# Editing a minibinder against a Nonomuraea phospholipase

The target is a phospholipase from Nonomuraea, possibly a single domain of it.

Target sequence: MVGSSLAALALITAFPAPAVTLQQKLTALSALTQPTARSAAAWRAAWQDRSSWAPYAFDWSTDLCSGSPDKPLGFDFSLPCVRHDFGYRNYKAMGRLPAHRERVDQAFLFDLGRVCAAYAEIRKTACDRLARSYYQAVRRLGAVY

Starting binder: LDELFEEFQELFKDSDMGNFFVEELYKIVYEVMLLAIKKADDDDDDDHHHHHHDDDIEFAREAINYAKSFLQ

All structures and binding effects here are computed, so experiments might tell a different story.

## Step 1: F21Y and Y66R

Problem: The binder's F21 sits against the target's P69, P72, L130 and Y134, and its Y66 lies on P72 and L73. What happens with F21Y and Y66R?

Solution: Predicted binding is much weaker, and the binder cannot be placed reliably. Both edits bring polar groups to a largely nonpolar patch, so either could be responsible. The starting design remains the parent, the base for further edits.

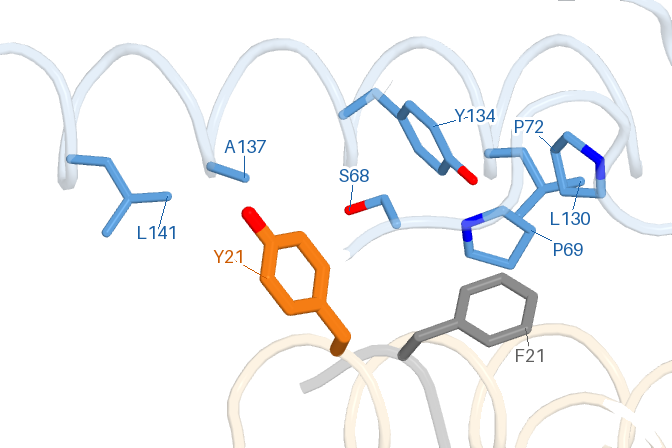
F21Y near the target's P69, P72, L130 and Y134, with the old side chain gray, the new one orange and target residues blue. Here and below, any dashes link polar atoms that lie close in one sampled model; the description keeps to bonds found in a majority of the models.

## Step 2: L25W and I28Y

Problem: In the binder's second helix, L25 touches the target's L73, while I28 meets A126, R129 and L130. How do L25W and I28Y fare?

Solution: The pair scores far below the parent, leaving the binding position uncertain. The larger rings may not fit between the helix and the target.

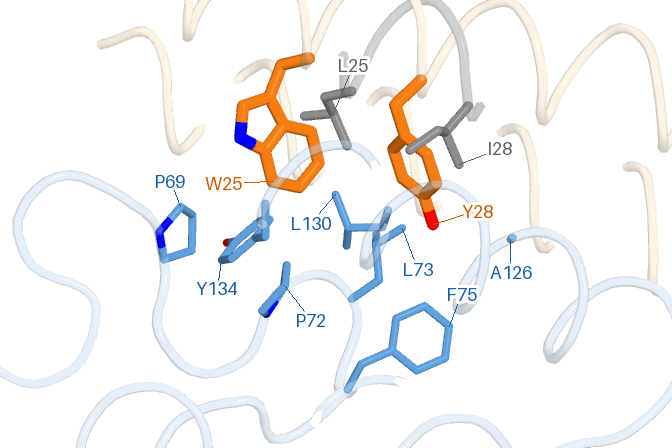
L25W and I28Y with the target's L73, A126 and L130.

## Step 3: E31L and D56S

Problem: The binder's E31 has no lasting contact, and its D56 rests against the target's I122. What do E31L and D56S do?

Solution: They are predicted to strengthen binding, and both enter the parent. L31 grazes the target's T125, and S56 only brushes I122. Such light contacts explain little, though shedding negative charge near the target's I122 and E121 may help.

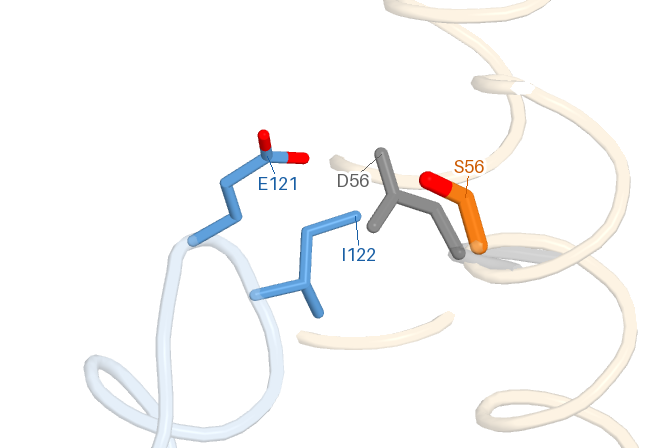
D56S beside the target's E121 and I122.

## Step 4: K27G and I28V

Problem: The binder's K27 skims the target's R129, and I28 lies against A126, R129 and L130. What follows from K27G and I28V?

Solution: Predicted binding is essentially unchanged, so the parent stays. G27 still skims R129, while V28 keeps isoleucine's partners and adds the target's L73. A smaller branched residue seems sufficient at 28.

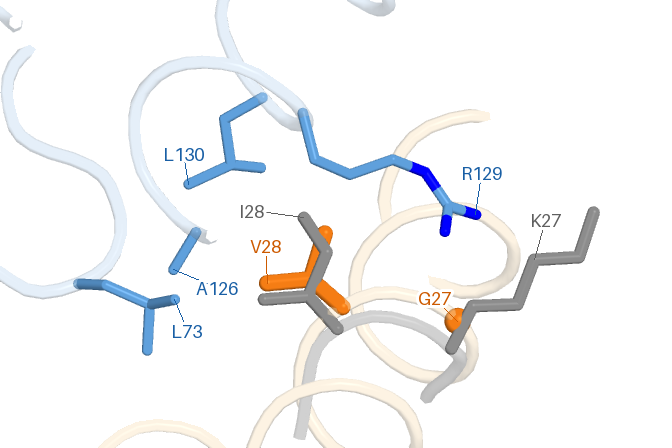
K27G and I28V with the target's L73, A126, R129 and L130.

## Step 5: E62S and F70M

Problem: In the third helix, the binder's E62 forms a salt bridge with the target's R123, and F70 covers P69. How does the interface respond to E62S and F70M?

Solution: The modelled interface deteriorates sharply. M70 still reaches P69, but S62 cannot replace the salt bridge. The binder's F20, F21 and L25 also lose the target's S133, P72 and L73 respectively, suggesting a wider shift.

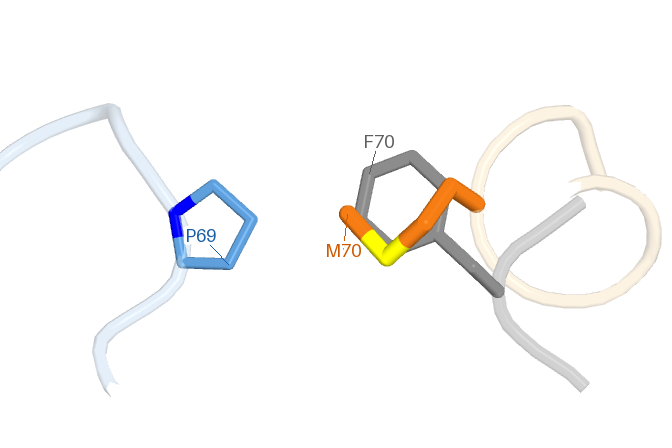
F70M next to the target's P69.

## Step 6: E24D and L31F

Problem: The binder's E24 hydrogen-bonds to the target's S133, and L31 lightly touches T125. Where do E24D and L31F lead?

Solution: This variant is predicted to bind worse. D24 retains the hydrogen bond and F31 settles against the target's T125 and R129, so the contacts do not explain the decline.

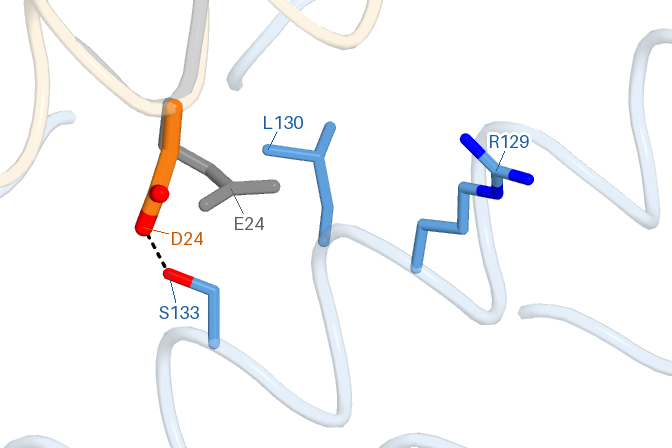
E24D with the target's R129, L130 and S133.

## Step 7: L35I and F59V

Problem: The binder's L35 touches the target's I122, and F59 nestles among F75, I122, R123 and A126. What is the effect of L35I and F59V?

Solution: They are predicted to weaken binding. I35 keeps its contact, but V59 no longer reaches F75 or A126, and the binder's D55 loses its salt bridge to R123. Valine probably underfills the space the ring occupied.

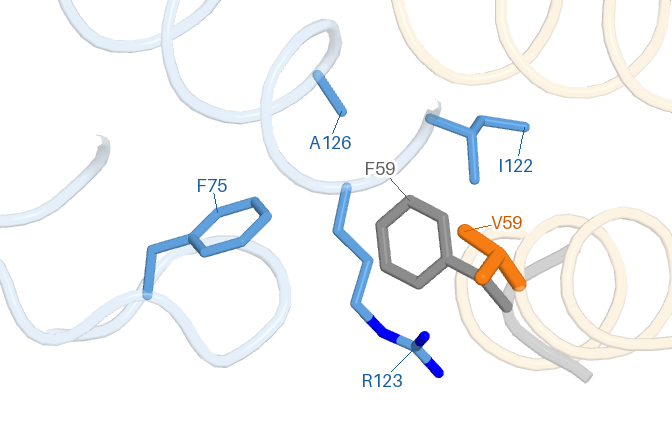
F59V among the target's F75, I122, R123 and A126.

## Step 8: E24Y and F70M

Problem: The binder's E24 hydrogen-bonds to the target's S133, while F70 lies over P69. How do E24Y and F70M compare with the parent?

Solution: They score far below it. Y24 leaves S133 for P69, which M70 also touches. The binder's F20, F21 and L25 lose the same contacts as in step 5. That repetition points toward the shared F70M, although it is never tested alone.

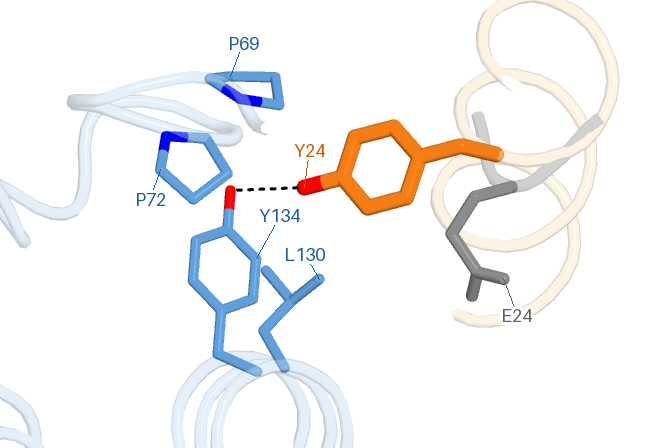
E24Y with the target's P69, P72, L130 and Y134, the old binder overlaid on the new pose.

## Step 9: S56W and A63M

Problem: The binder's S56 and A63 only brush the target, at I122 and L73 respectively. What comes of S56W and A63M?

Solution: Predicted binding is far weaker. Both new side chains make fuller contact with those partners, but the binder's F59 loses the target's F75. The added bulk may prop the third helix away from the surface.

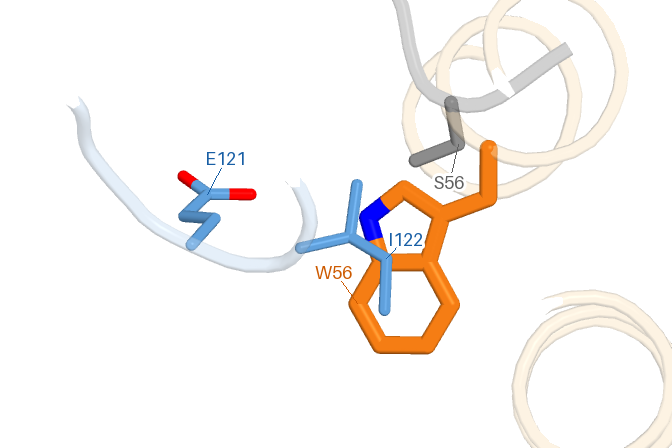
S56W beside the target's E121 and I122.

## Step 10: E58W and A63F

Problem: The binder's E58 grazes the target's R123, and A63 grazes L73. What happens with E58W and A63F?

Solution: The modelled interface deteriorates badly, with no dependable placement of the binder. Crowding at 63 would fit step 9, though the tryptophan could also contribute.

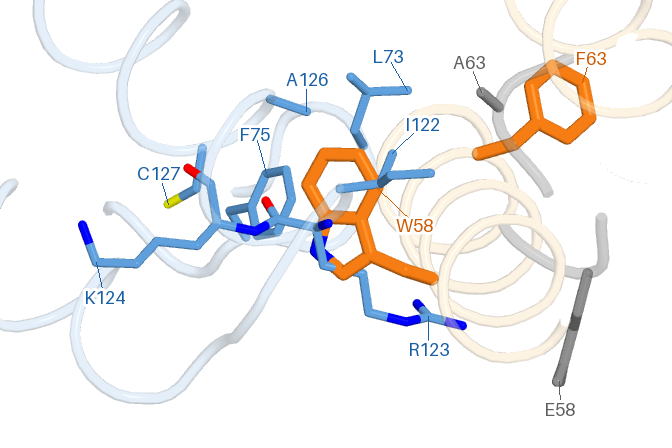
E58W and A63F with the target's L73, F75 and R123, the variant overlaid on the earlier design's pose.

## Step 11: F20H and A63I

Problem: The binder's F20 rests on the target's S133 and A137, and A63 lies just within reach of L73. How do F20H and A63I fare?

Solution: The variant is predicted to bind much worse. I63 presses against L73, but the more polar H20 holds no stable contact, and the binder's E24 loses its hydrogen bond to S133. Every enlargement of A63 so far accompanies a large predicted loss, always alongside another edit.

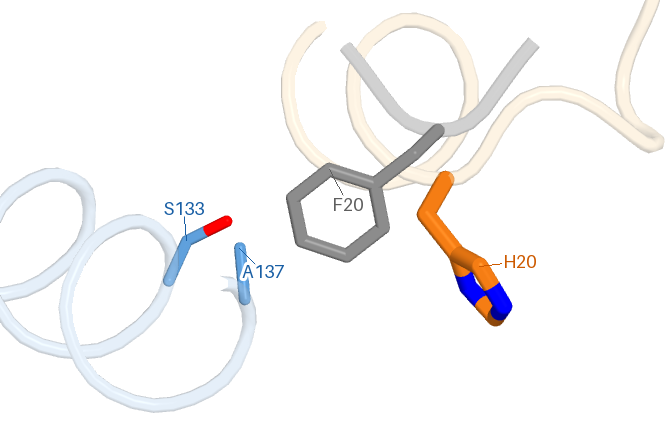
F20H near the target's S133 and A137.

## Step 12: I28T and H52Q

Problem: The binder's I28 meets the target's A126, R129 and L130, while H52, in a loop, skims E121. What do I28T and H52Q change?

Solution: Predicted binding is stronger, and both edits are carried forward. T28 keeps isoleucine's partners and adds the target's L73, the binder's K27 now leans on R129, and Q52 has no regular partner. A compact residue may let the helix sit closer, but valine made the same contacts in step 4 without a gain, so the cause is uncertain.

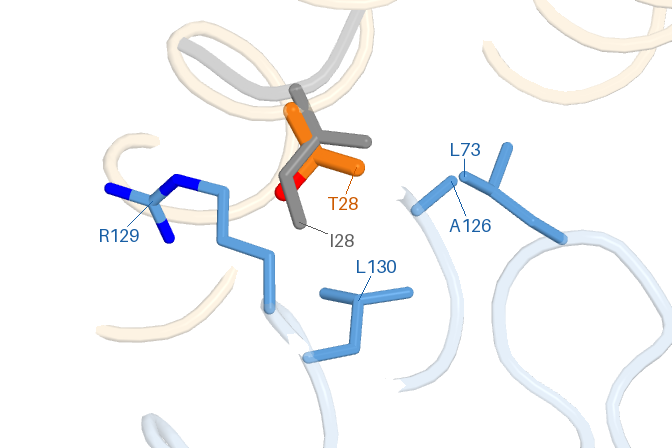
I28T with the target's L73, A126, R129 and L130.

## Step 13: L35R and E58W

Problem: The binder's L35 now touches the target's I122 and T125, and E58 brushes R123. What is the effect of L35R and E58W?

Solution: The variant scores level with the parent and is not kept. R35 holds on to I122 but not T125, and W58 just brushes R123. Tryptophan seems tolerable at 58, making A63F the likelier problem in step 10.

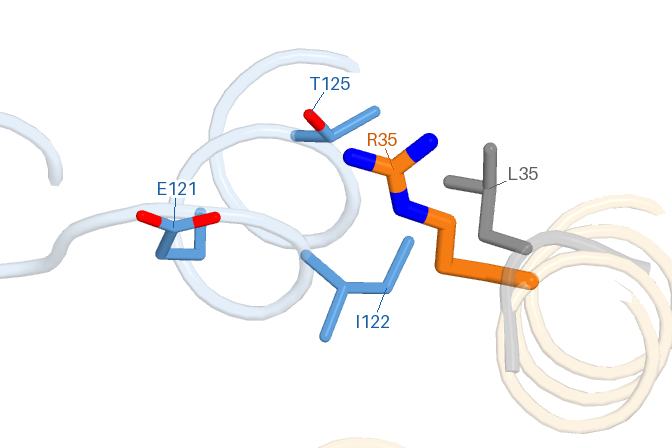
L35R near the target's E121, I122 and T125.

## Step 14: S15A and L35T

Problem: The binder's S15 lies in a loop without a lasting target contact, and L35 meets the target's I122 and T125. What follows from S15A and L35T?

Solution: The modelled interface improves, and this variant becomes the parent. A15 remains uninvolved, T35 keeps I122, and the binder's L31 now reaches I122 too. The binder's E24 trades its hydrogen bond to the target's S133 for a salt bridge with R129, while K27 no longer crowds that arginine. Better charge pairing may explain the gain, though neither edit can be credited alone.

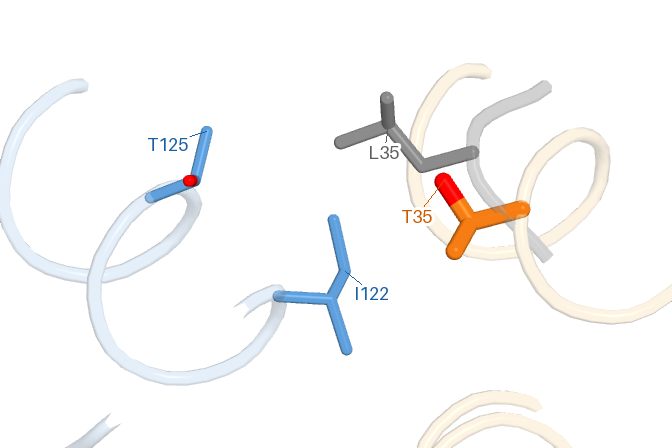
L35T beside the target's I122 and T125.

## Step 15: E24W and D55E

Problem: The binder's E24 and D55 form salt bridges with the target's R129 and R123 respectively. How does the interface respond to E24W and D55E?

Solution: The edits are predicted to weaken binding greatly. E55 preserves its bridge, though with less packing, while W24 moves to the target's S133, Y134 and A137. Losing the charge pair with R129 is a plausible cause.

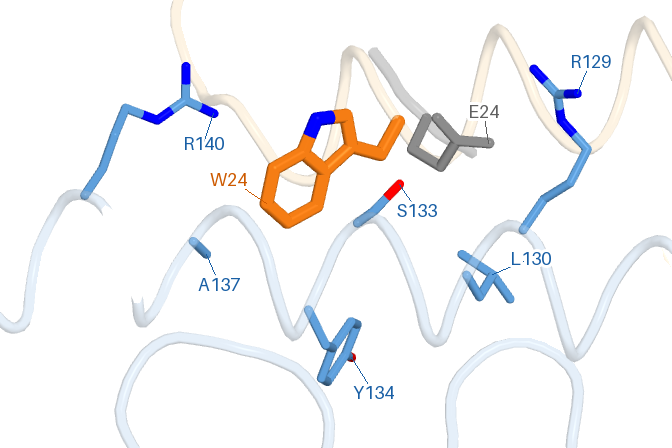
E24W with the target's R129, S133, Y134 and A137.

## Step 16: G18S and K38E

Problem: Neither the binder's loop residue G18 nor its helical K38 consistently touches the target. What do G18S and K38E do?

Solution: Predicted binding holds steady, and the parent is retained. Neither replacement finds a partner, which probably explains why even a charge reversal matters so little.

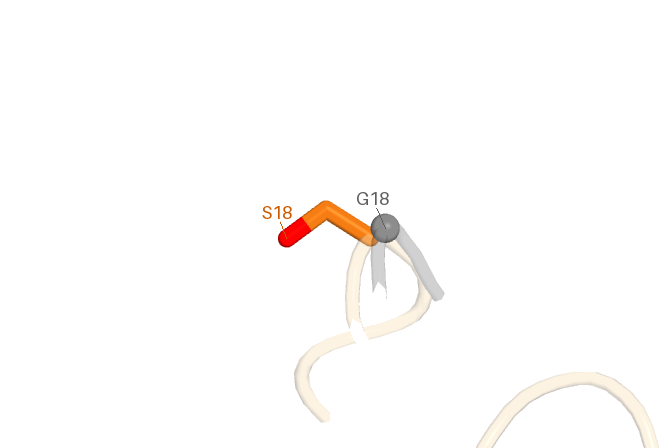
G18S, with no target residue close enough to be drawn.

## Step 17: F21S and E24K

Problem: The binder's F21 sits among the target's P69, P72, L130 and Y134, and E24 pairs with R129. Where do F21S and E24K lead?

Solution: The variant scores far below the parent. S21 merely skims the target's G67, S68 and P69, and K24 touches L130 and S133 without a salt bridge. The binder's T28 gains contact with L73 and L130, apparently too little to offset a missing ring and a positive charge near R129.

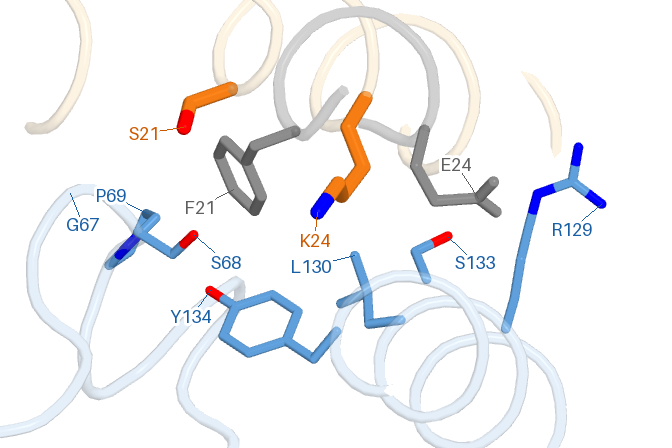
F21S and E24K with the target's P69, R129, L130 and Y134.

## Step 18: E58R and F59H

Problem: The binder's E58 grazes the target's R123, while F59 contacts F75, I122, R123 and A126. What comes of E58R and F59H?

Solution: Predicted binding is much weaker, and no trustworthy arrangement of the complex emerges. Histidine may be too small and polar for this site, and R58 could repel R123.

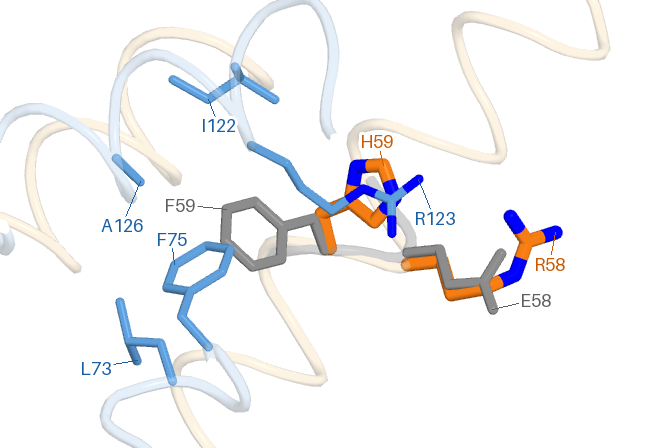
E58R and F59H with the target's F75, I122, R123 and A126.

## What this target wants

The best design comes from step 14 and carries S15A, I28T, E31L, L35T, H52Q and D56S. Its interface is modelled with confidence, and it is predicted to bind far better than the start.

Final binder: LDELFEEFQELFKDADMGNFFVEELYKTVYLVMLTAIKKADDDDDDDHHHHQHDDSIEFAREAINYAKSFLQ

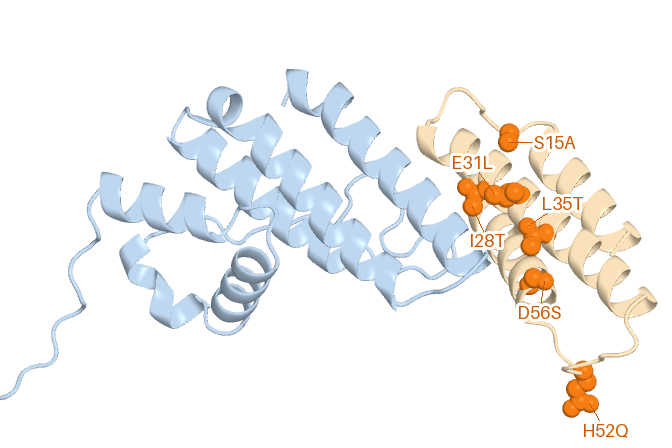
The final complex, with the target pale blue, the binder pale orange and the side chains that differ from the start as orange spheres.

The predictions favor keeping the binder's aromatic core. F21 covers the target's P69, P72, L130 and Y134, and F59 fills the space by F75, I122, R123 and A126. The binder's F20 lies along the target's S68, S133, Y134 and A137, while its L25, Y66 and F70 cover the loop around P69, P72 and L73.

They also favor acids opposite the target's arginines: the binder's E24 for R129, and its D55 and E62 for R123. Compact threonines suit binder positions 28 and 35, facing the target's A126 and I122, with the nonpolar L31 and V32 also meeting I122.

Because edits come in pairs, individual effects remain inferences. Still, the predictions argue against replacing the binder's interface aromatics, giving up its salt bridges, or adding bulk at its positions 25, 28, 56 and 63.